# Editing a minibinder against a Tulasnella calospora ABM domain-containing protein

The target was an ABM domain-containing protein from Tulasnella calospora MUT 4182.

Target sequence: MSQDLSQFPSGKIILLAQIEAVSVDAANQIAQLLLAIKKNVEEAEPDSLTYRLSQFGTKIVVFEEYKDQKAVKFHEESEAYKALMEAAGTLVTKPPNIEYYREL

Starting binder sequence: SKAWAPVIDNPSMSFWEYMWNVAYLVQKKVSLEEAKEILEDLEEAYEKAKDPERRRQLASAIELVKKEIAKKEQ

Computed backbone of the complex, before any changes:
Amino acid sequence: MSQDLSQFPSGKIILLAQIEAVSVDAANQIAQLLLAIKKNVEEAEPDSLTYRLSQFGTKIVVFEEYKDQKAVKFHEESEAYKALMEAAGTLVTKPPNIEYYREL
Amino acid sequence: SKAWAPVIDNPSMSFWEYMWNVAYLVQKKVSLEEAKEILEDLEEAYEKAKDPERRRQLASAIELVKKEIAKKEQ
Repeated sequence: MSQDLSQFPSGKIILLAQIEAVSVDAANQIAQLLLAIKKNVEEAEPDSLTYRLSQFGTKIVVFEEYKDQKAVKFHEESEAYKALMEAAGTLVTKPPNIEYYREL
Repeated sequence: SKAWAPVIDNPSMSFWEYMWNVAYLVQKKVSLEEAKEILEDLEEAYEKAKDPERRRQLASAIELVKKEIAKKEQ
């Protein structure tokens, strides 16, 4: 099922991203870029409520919680996120699995 | 007839899904010449798009592809 923000007219939005890097070295580069995003979230995005990063070897999981659709869109416009996109396509084995959930 | 049309012309993807798929495509799968064709198709889609959210998505993708073309030309 395709997901988009119109399916979340109100309430918190949970995002799960599952990333597989081509090597541990590539995973470490992605992790550095994600840590920069996390720092920006903590400093500048008060409605980005949770930004948790986990790594096991070449696998990275990102767990994100947003107050609402507006918070998601604000995050999408960050420069730190753009920096990740400029590098990331060569570092992954495939486009990441990205799923949205309503918080229970 | 272009192989990237399922990615470029798919408005049902979320912003994050779209950007990752475009990044993967232009950074890993296509030549410089193909990236330039993708840019033309994105710019055409942007000119035609009415929905502000679609225009935002396309604008971000255009910026990314332009940066990748510049890298490939170095």

Nothing was tested at the bench: all structures and binding effects here are model predictions.

## 1. S12K + S14T

Both edits fell in a binder loop, where S12 grazed target S2 and S14 lay against target Y100. Computed binding went up, and this became the working design.

K12 formed a backbone hydrogen bond with target S2, while T14 stayed against Y100. Threonine keeps serine's hydroxyl and adds a methyl group, which may suit an aromatic neighbor, but neither edit could be credited alone.

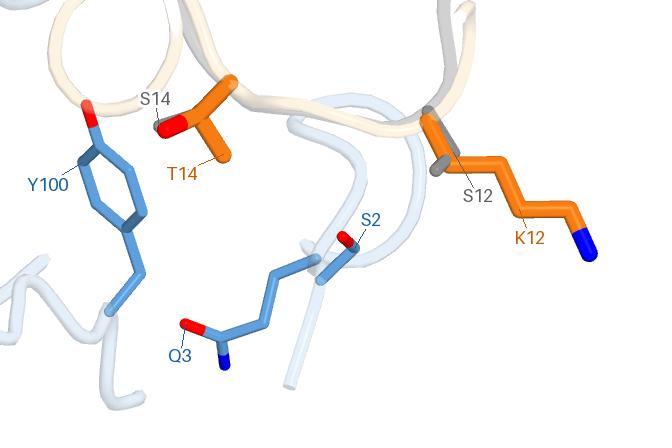
S12K + S14T near target S2, Q3 and Y100, with old side chains in gray, new ones in orange and target residues in blue. These views use one predicted model apiece and draw its polar contacts as dashes; the text goes by what most predictions agree on, which may be fewer bonds.

## 2. E63D

In binder helix 4, E63 rested against target K82 and formed a salt bridge with it. With the shorter aspartate, computed binding was essentially level, and the working design was retained.

D63 kept the salt bridge but lost the packing, and binder K67 now sat near the similarly charged K82. The extra methylene of glutamate apparently contributed little.

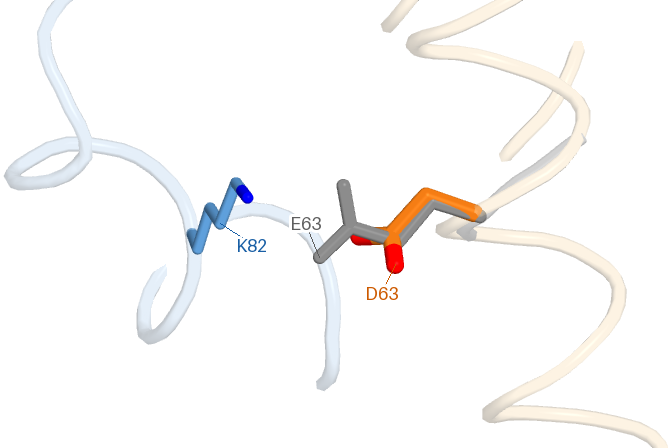
E63D beside target K82.

## 3. Y24H + E63L

Y24, in binder helix 2, lay along the target loop from V92 to P95 and hydrogen-bonded to the T93 backbone. E63 paired with target K82. Replacing both was predicted to destabilize the complex severely, and the edits were dropped.

H24 still touched V92 and P95 but no longer T93 or K94, and its hydrogen bond moved to the target G89 backbone. L63 made no lasting contact, and binder F15 lost target Y81. The smaller ring probably covered the loop less well, although the missing salt bridge may have contributed.

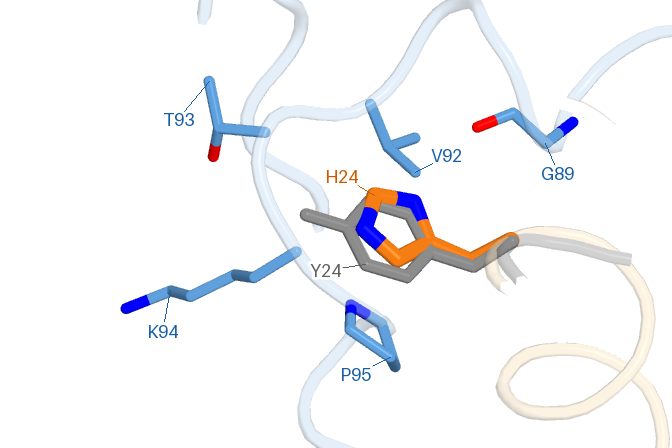
Y24H among target G89, V92, T93, K94 and P95.

## 4. L64N

Binder L64, in helix 4, sat against M85 and E86 on a target helix. Asparagine left the prediction about where it was and was not adopted.

N64 traded that packing for a hydrogen bond to the M85 backbone. The polar contact may have offset the lost hydrophobic one, suggesting that leucine was not essential here.

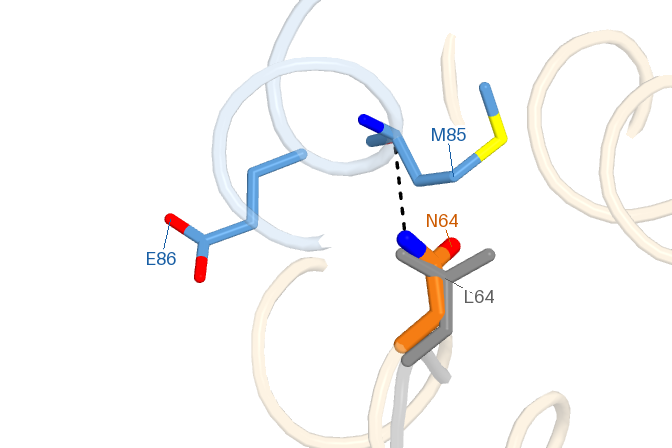
L64N next to target M85 and E86.

## 5. R56H + L64H

R56, also in binder helix 4, formed salt bridges with target E76 and E77, while L64 contacted target M85 and E86. The double histidine design came out behind in the prediction and was set aside.

H56 touched E77 without either salt bridge, and H64 touched only M85. Histidine is shorter than arginine and mostly uncharged, so weaker pairing with the acidic patch was a plausible cause. An effect at position 64 could not be excluded.

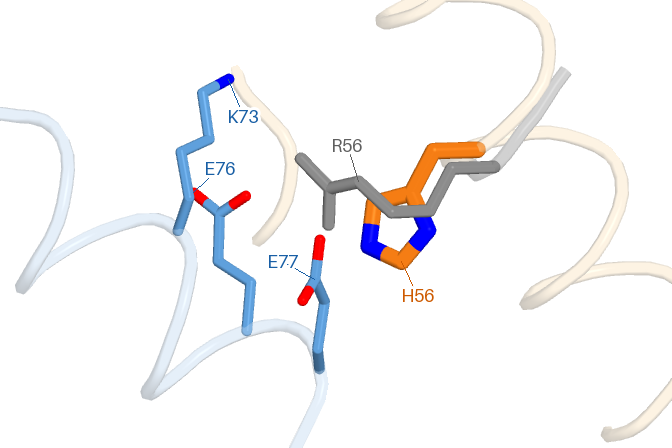
R56H near target K73, E76 and E77.

## 6. Q27M + E63T

From binder helix 2, Q27 hydrogen-bonded to the backbone of target M85, E86 and G89 and lay against G89. E63 supplied the salt bridge to target K82. Computed binding went down sharply, and the working design stood.

The model could not place this binder reliably, so its contacts could not be read. Methionine lacks the amide with which glutamine engaged the backbone at the end of the target helix. That was a likely cost, though the charge at position 63 disappeared too.

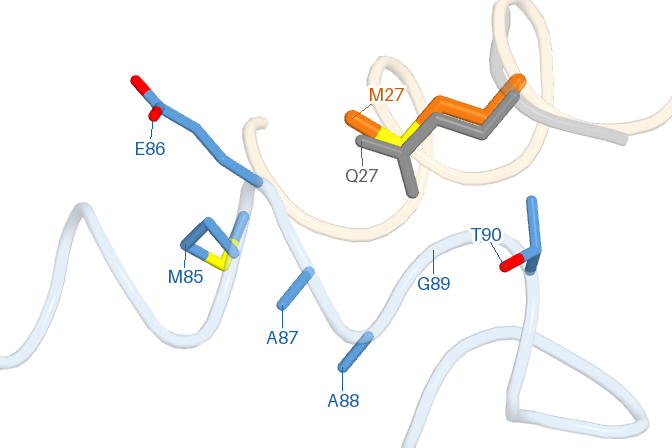
Q27M by the target stretch from M85 to T90.

## 7. D41R + A45L

D41 and A45 belonged to binder helix 3, and neither made a persistent contact with the target. The pair was predicted to stabilize the complex and entered the working design.

R41 and L45 were likewise off the interface, so contacts did not explain the gain. Arginine favors helices more than aspartate does, and leucine might improve packing within the binder, but both ideas remained conjecture.

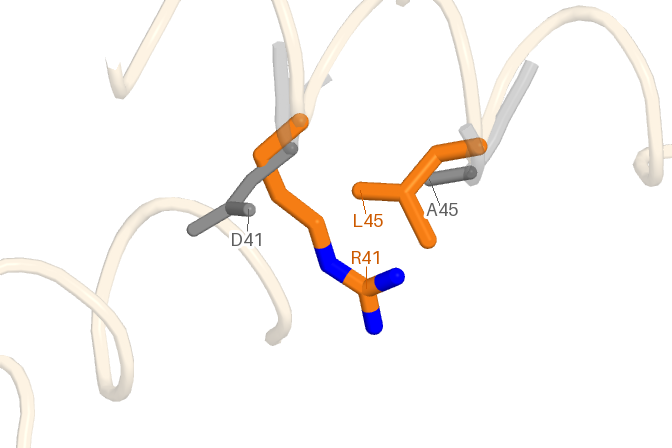
D41R + A45L, with no target residue close enough to be drawn.

## 8. W20V

W20 projected from binder helix 2 into a hydrophobic patch formed by target L84, M85, A88, V92, P96 and I98. With valine, the design fell far behind in the prediction and was discarded.

No dependable bound arrangement emerged. Valine is hydrophobic but much too small to span the surface covered by an indole ring. This single edit suggested that W20 was a central anchor.

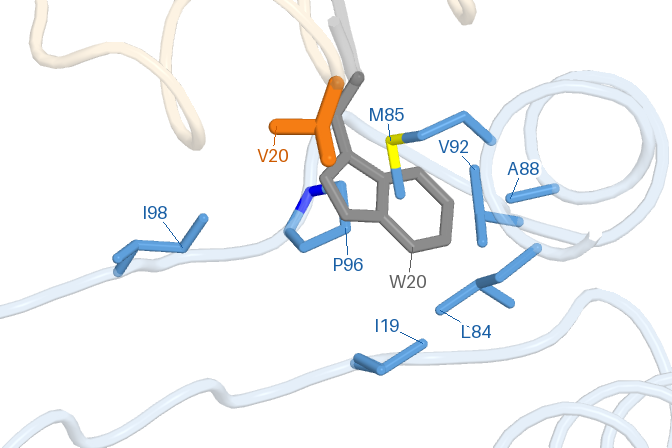
W20V amid target I19, L84, M85, A88, V92, P96 and I98.

## 9. F15Y

Binder F15, in helix 2, leaned on target E76 and Y81. Adding a hydroxyl to its ring sent computed binding steeply down, so phenylalanine stayed.

Y15 touched E76 but not Y81. Binder S60 also lost a hydrogen bond to Y81, and binder R56 shifted its packing from target E77 to K73. The site may have lacked room or a partner for the hydroxyl, displacing the ring from Y81.

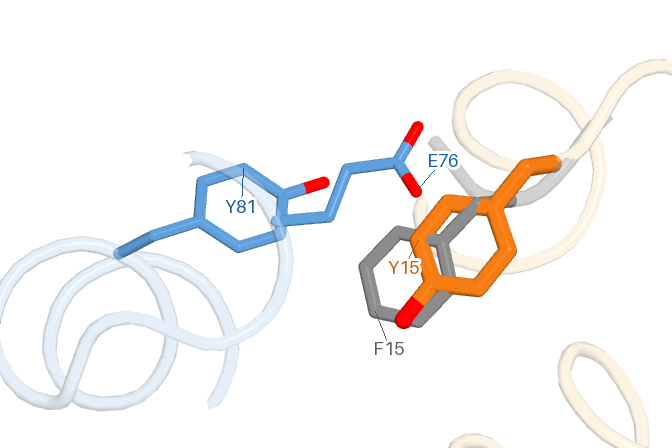
F15Y beside target E76 and Y81.

## 10. W16H

The neighboring binder residue, W16, contacted target H75, E76, Y81 and I98. The histidine design came out ahead in the prediction and was carried forward.

H16 gave up H75 and E76, kept Y81 and I98, reached target L15 and hydrogen-bonded to Y81, which no longer bonded to binder S60. Elsewhere, binder T14 gained a hydrogen bond to target Y100, binder E17 met I98, and binder K28 met target T90. A smaller, polar ring probably satisfied the Y81 hydroxyl while letting nearby residues settle against the target's strands.

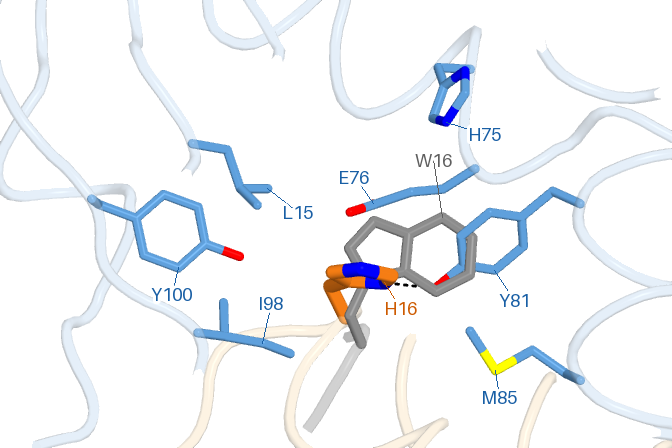
W16H surrounded by target L15, H75, E76, Y81, I98 and Y100.

## 11. R56Q + L64Q

Binder R56 now lay against target K73 and formed a salt bridge with target E76, while L64 still contacted target M85 and E86. Glutamine at both positions was predicted to destabilize the complex greatly and was not kept.

Q56 offered only a hydrogen bond to target E77, Q64 scarcely reached M85, and binder K28 lost target T90. Since asparagine had been tolerated at position 64, the lost charge at 56 was the stronger suspect, though Q64 also lacked the backbone bond made by N64.

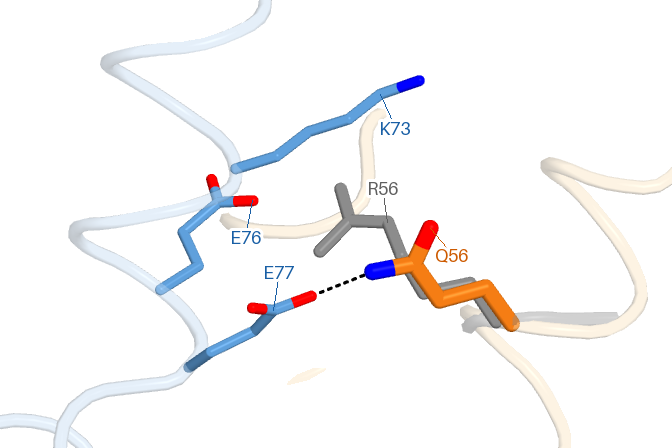
R56Q near target K73, E76 and E77.

## 12. N21E

N21, in binder helix 2, touched P95 in the target loop. Glutamate made no appreciable difference to computed binding, and asparagine remained.

E21 touched the same proline and found no charged partner. The contact probably depended little on which polar group ended the side chain.

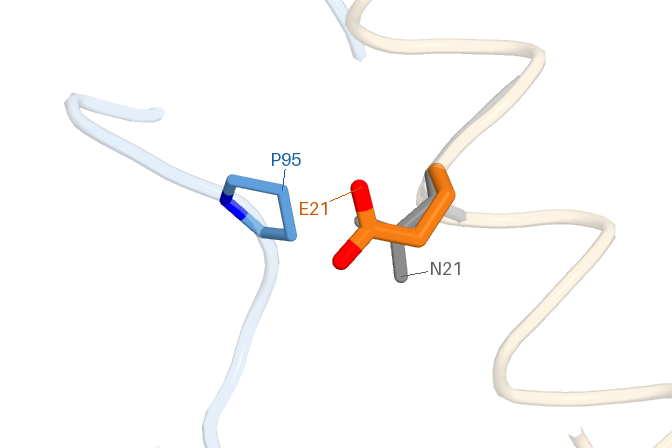
N21E next to target P95.

## 13. T14S + Q27N

Binder T14 contacted target L5 and Y100 and hydrogen-bonded to Y100, while Q27 bonded to the backbone of target M85, E86 and G89. Trimming a carbon from each put the design well behind in the prediction, by a large margin, and neither edit was retained.

S14 preserved the Y100 interactions but lost L5. N27 reached only G89, and binder K28 lost target T90. Asparagine carries the same amide as glutamine, so insufficient reach was a likely explanation, with a possible contribution from the missing methyl at position 14.

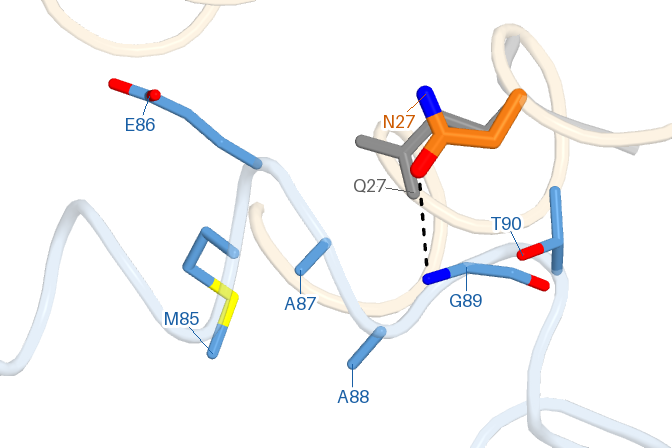
Q27N by the target stretch from M85 to T90.

## 14. K12F + E63R

In the working design, binder K12 only brushed target Q3, and E63 had just a marginal contact with target K82. The pair was predicted to leave the complex about as stable as before and was not taken up.

F12 made a backbone hydrogen bond to target S2, and R63 put a positive charge near K82. Unless the edits canceled each other, tolerance of this charge reversal implied that position 63 mattered little. It also pointed toward Y24H and Q27M as the costly edits in designs 3 and 6.

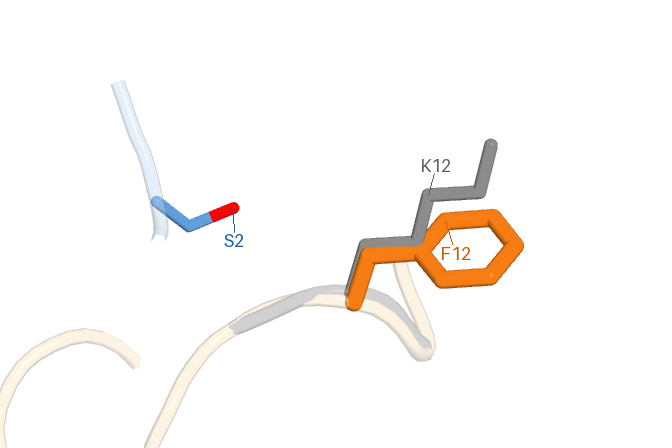
K12F near target S2.

## 15. K28R + R56L

K28, in binder helix 2, rested on target T90 and hydrogen-bonded to the target V92 backbone. R56 contacted target K73 and paired with E76. Computed binding went down heavily, and the working design was unchanged.

R28 kept the V92 bond but lost T90, while L56 touched target E77 and could form no salt bridge. As with histidine and glutamine, losing arginine at 56 accompanied a decline, although each of those designs carried a second edit.

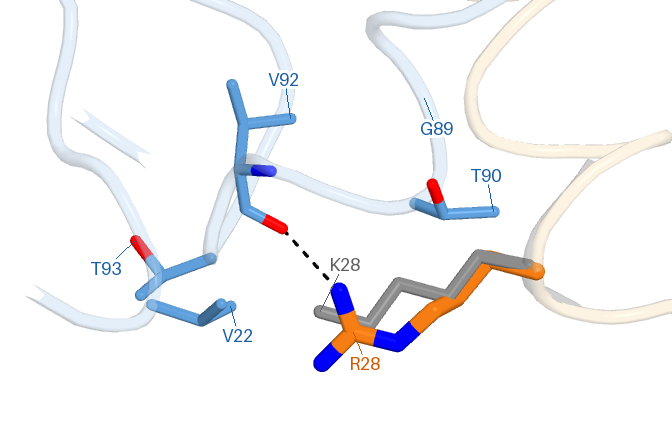
K28R near target G89, T90, V92 and T93.

## 16. K28G

This edit removed the binder side chain that had touched target T90 and bonded to the V92 backbone. The design came out roughly even in the prediction, and lysine was kept.

G28 retained only a faint contact with T90. The lysine's interactions thus appeared dispensable, perhaps because a flexible, exposed side chain gains little from them. Losing T90 was therefore unlikely to explain the declines in designs 11, 13 and 15.

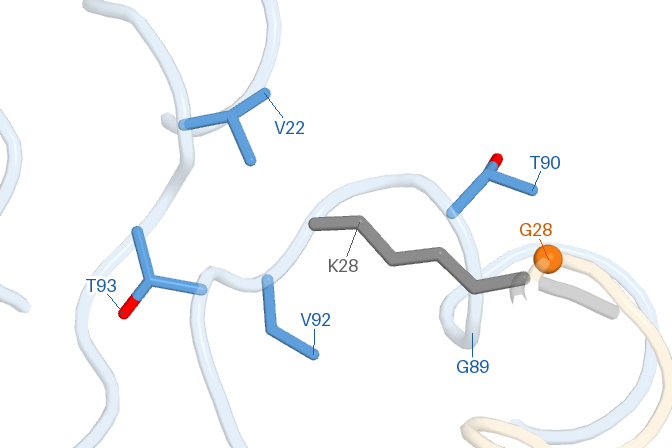
K28G near target G89, T90, V92 and T93.

## 17. M19W

M19, in binder helix 2, lay against target M85. Tryptophan was predicted to destabilize the complex markedly and was rejected.

W19 spread across target E76, Y81, K82 and M85, and binder H16 and W20 gained hydrogen bonds to target Y100 and Y81, respectively. However, binder T14 lost Y100 and binder F15 lost Y81. The bulky ring probably wedged its neighbors out of place, at a cost that the added contacts did not repay.

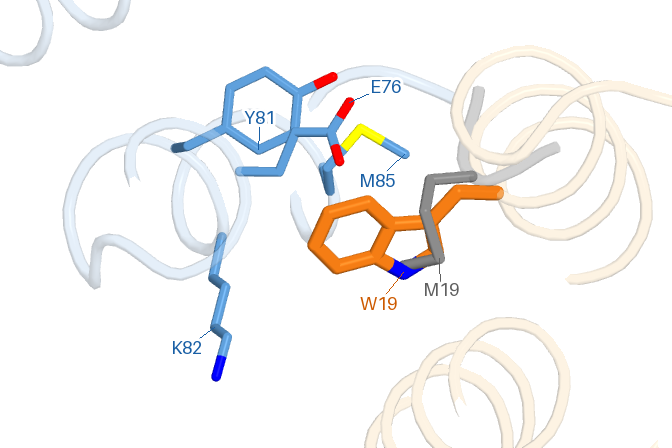
W19, introduced by M19W, among target E76, Y81, K82 and M85.

## 18. K12L

Binder K12 sat in its loop, in glancing contact with target Q3. With leucine, computed binding held about steady, and the working design stayed as it was.

L12 formed a hydrogen bond with Q3 that ran between the two backbones. Lysine, phenylalanine and leucine had each made backbone bonds near the target's N-terminus, suggesting that side-chain identity mattered little here.

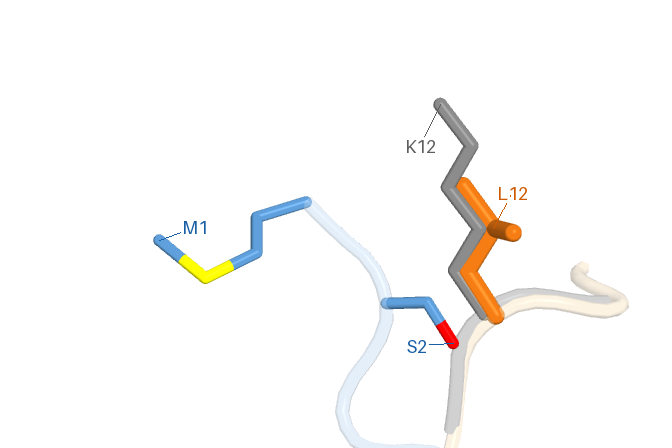
K12L near target M1 and S2.

## 19. Q27Y + K28R

Binder Q27 bonded to the backbone of target M85, E86 and G89, and K28 engaged target T90 and V92. The edited design came out far behind in the prediction and was not carried forward.

Y27 lay against E86, G89 and T90 but kept only the E86 hydrogen bond. R28 touched G89 and T90 and bonded to the T90 and V92 backbone. The extra packing apparently could not replace glutamine's hydrogen bonds, consistent with the methionine and asparagine designs. Arginine at 28, never tested alone, may also have been harmful.

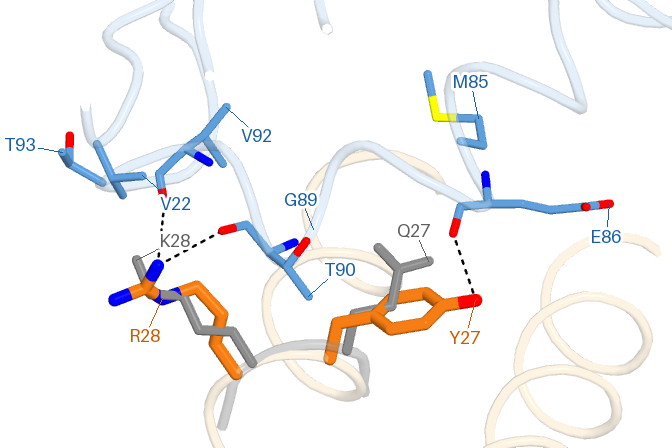
Q27Y + K28R near target M85, E86, G89, T90 and V92.

## The best design

The best design overall was design 10, which combined S12K + S14T + W16H + D41R + A45L. It came out far ahead of the starting binder in the prediction, and its interface was modeled with confidence.

Final binder sequence: SKAWAPVIDNPKMTFHEYMWNVAYLVQKKVSLEEAKEILERLEELYEKAKDPERRRQLASAIELVKKEIAKKEQ

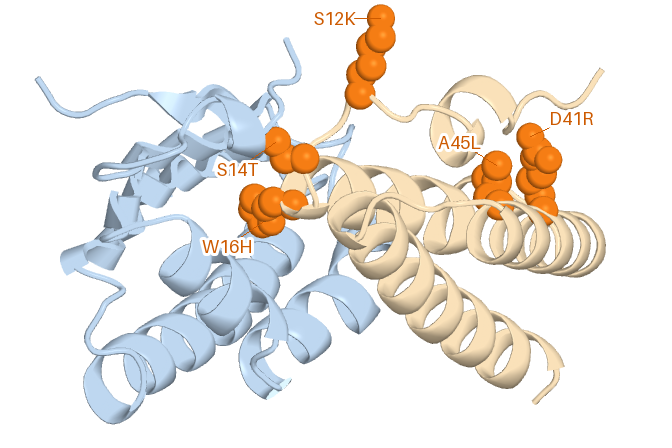
The whole final complex, with the target in pale blue, the binder in pale orange and side chains that differ from the start as orange spheres.

## What the predictions favor for this target

Binder helix 2 carried most of the modeled interface. Single edits gave the firmest evidence: the predictions favored a large aromatic, W20, on the hydrophobic patch around target L84, M85, A88, V92 and P96. Around target Y81 they favored phenylalanine without an added hydroxyl at 15, a compact hydrogen-bonding histidine at 16, and methionine over bulky tryptophan at 19.

Paired edits suggested, less securely, keeping binder Y24 along the target's V92 to P95 loop, Q27 with its amide reaching the backbone of target M85, E86 and G89, and a long, positive R56 facing target E76. Binder T14 against target Y100, and R41 with L45 away from the interface, arrived in favorable pairs whose individual effects were unresolved.

Binder positions 12, 21 and 63 tolerated some changes without predicted gain, as did 28 with glycine and 64 with asparagine. The predictions argued against shrinking the anchors at 20 and 24, altering the amide or its reach at 27, neutralizing 56, and crowding target Y81, even when the extra bulk added contacts.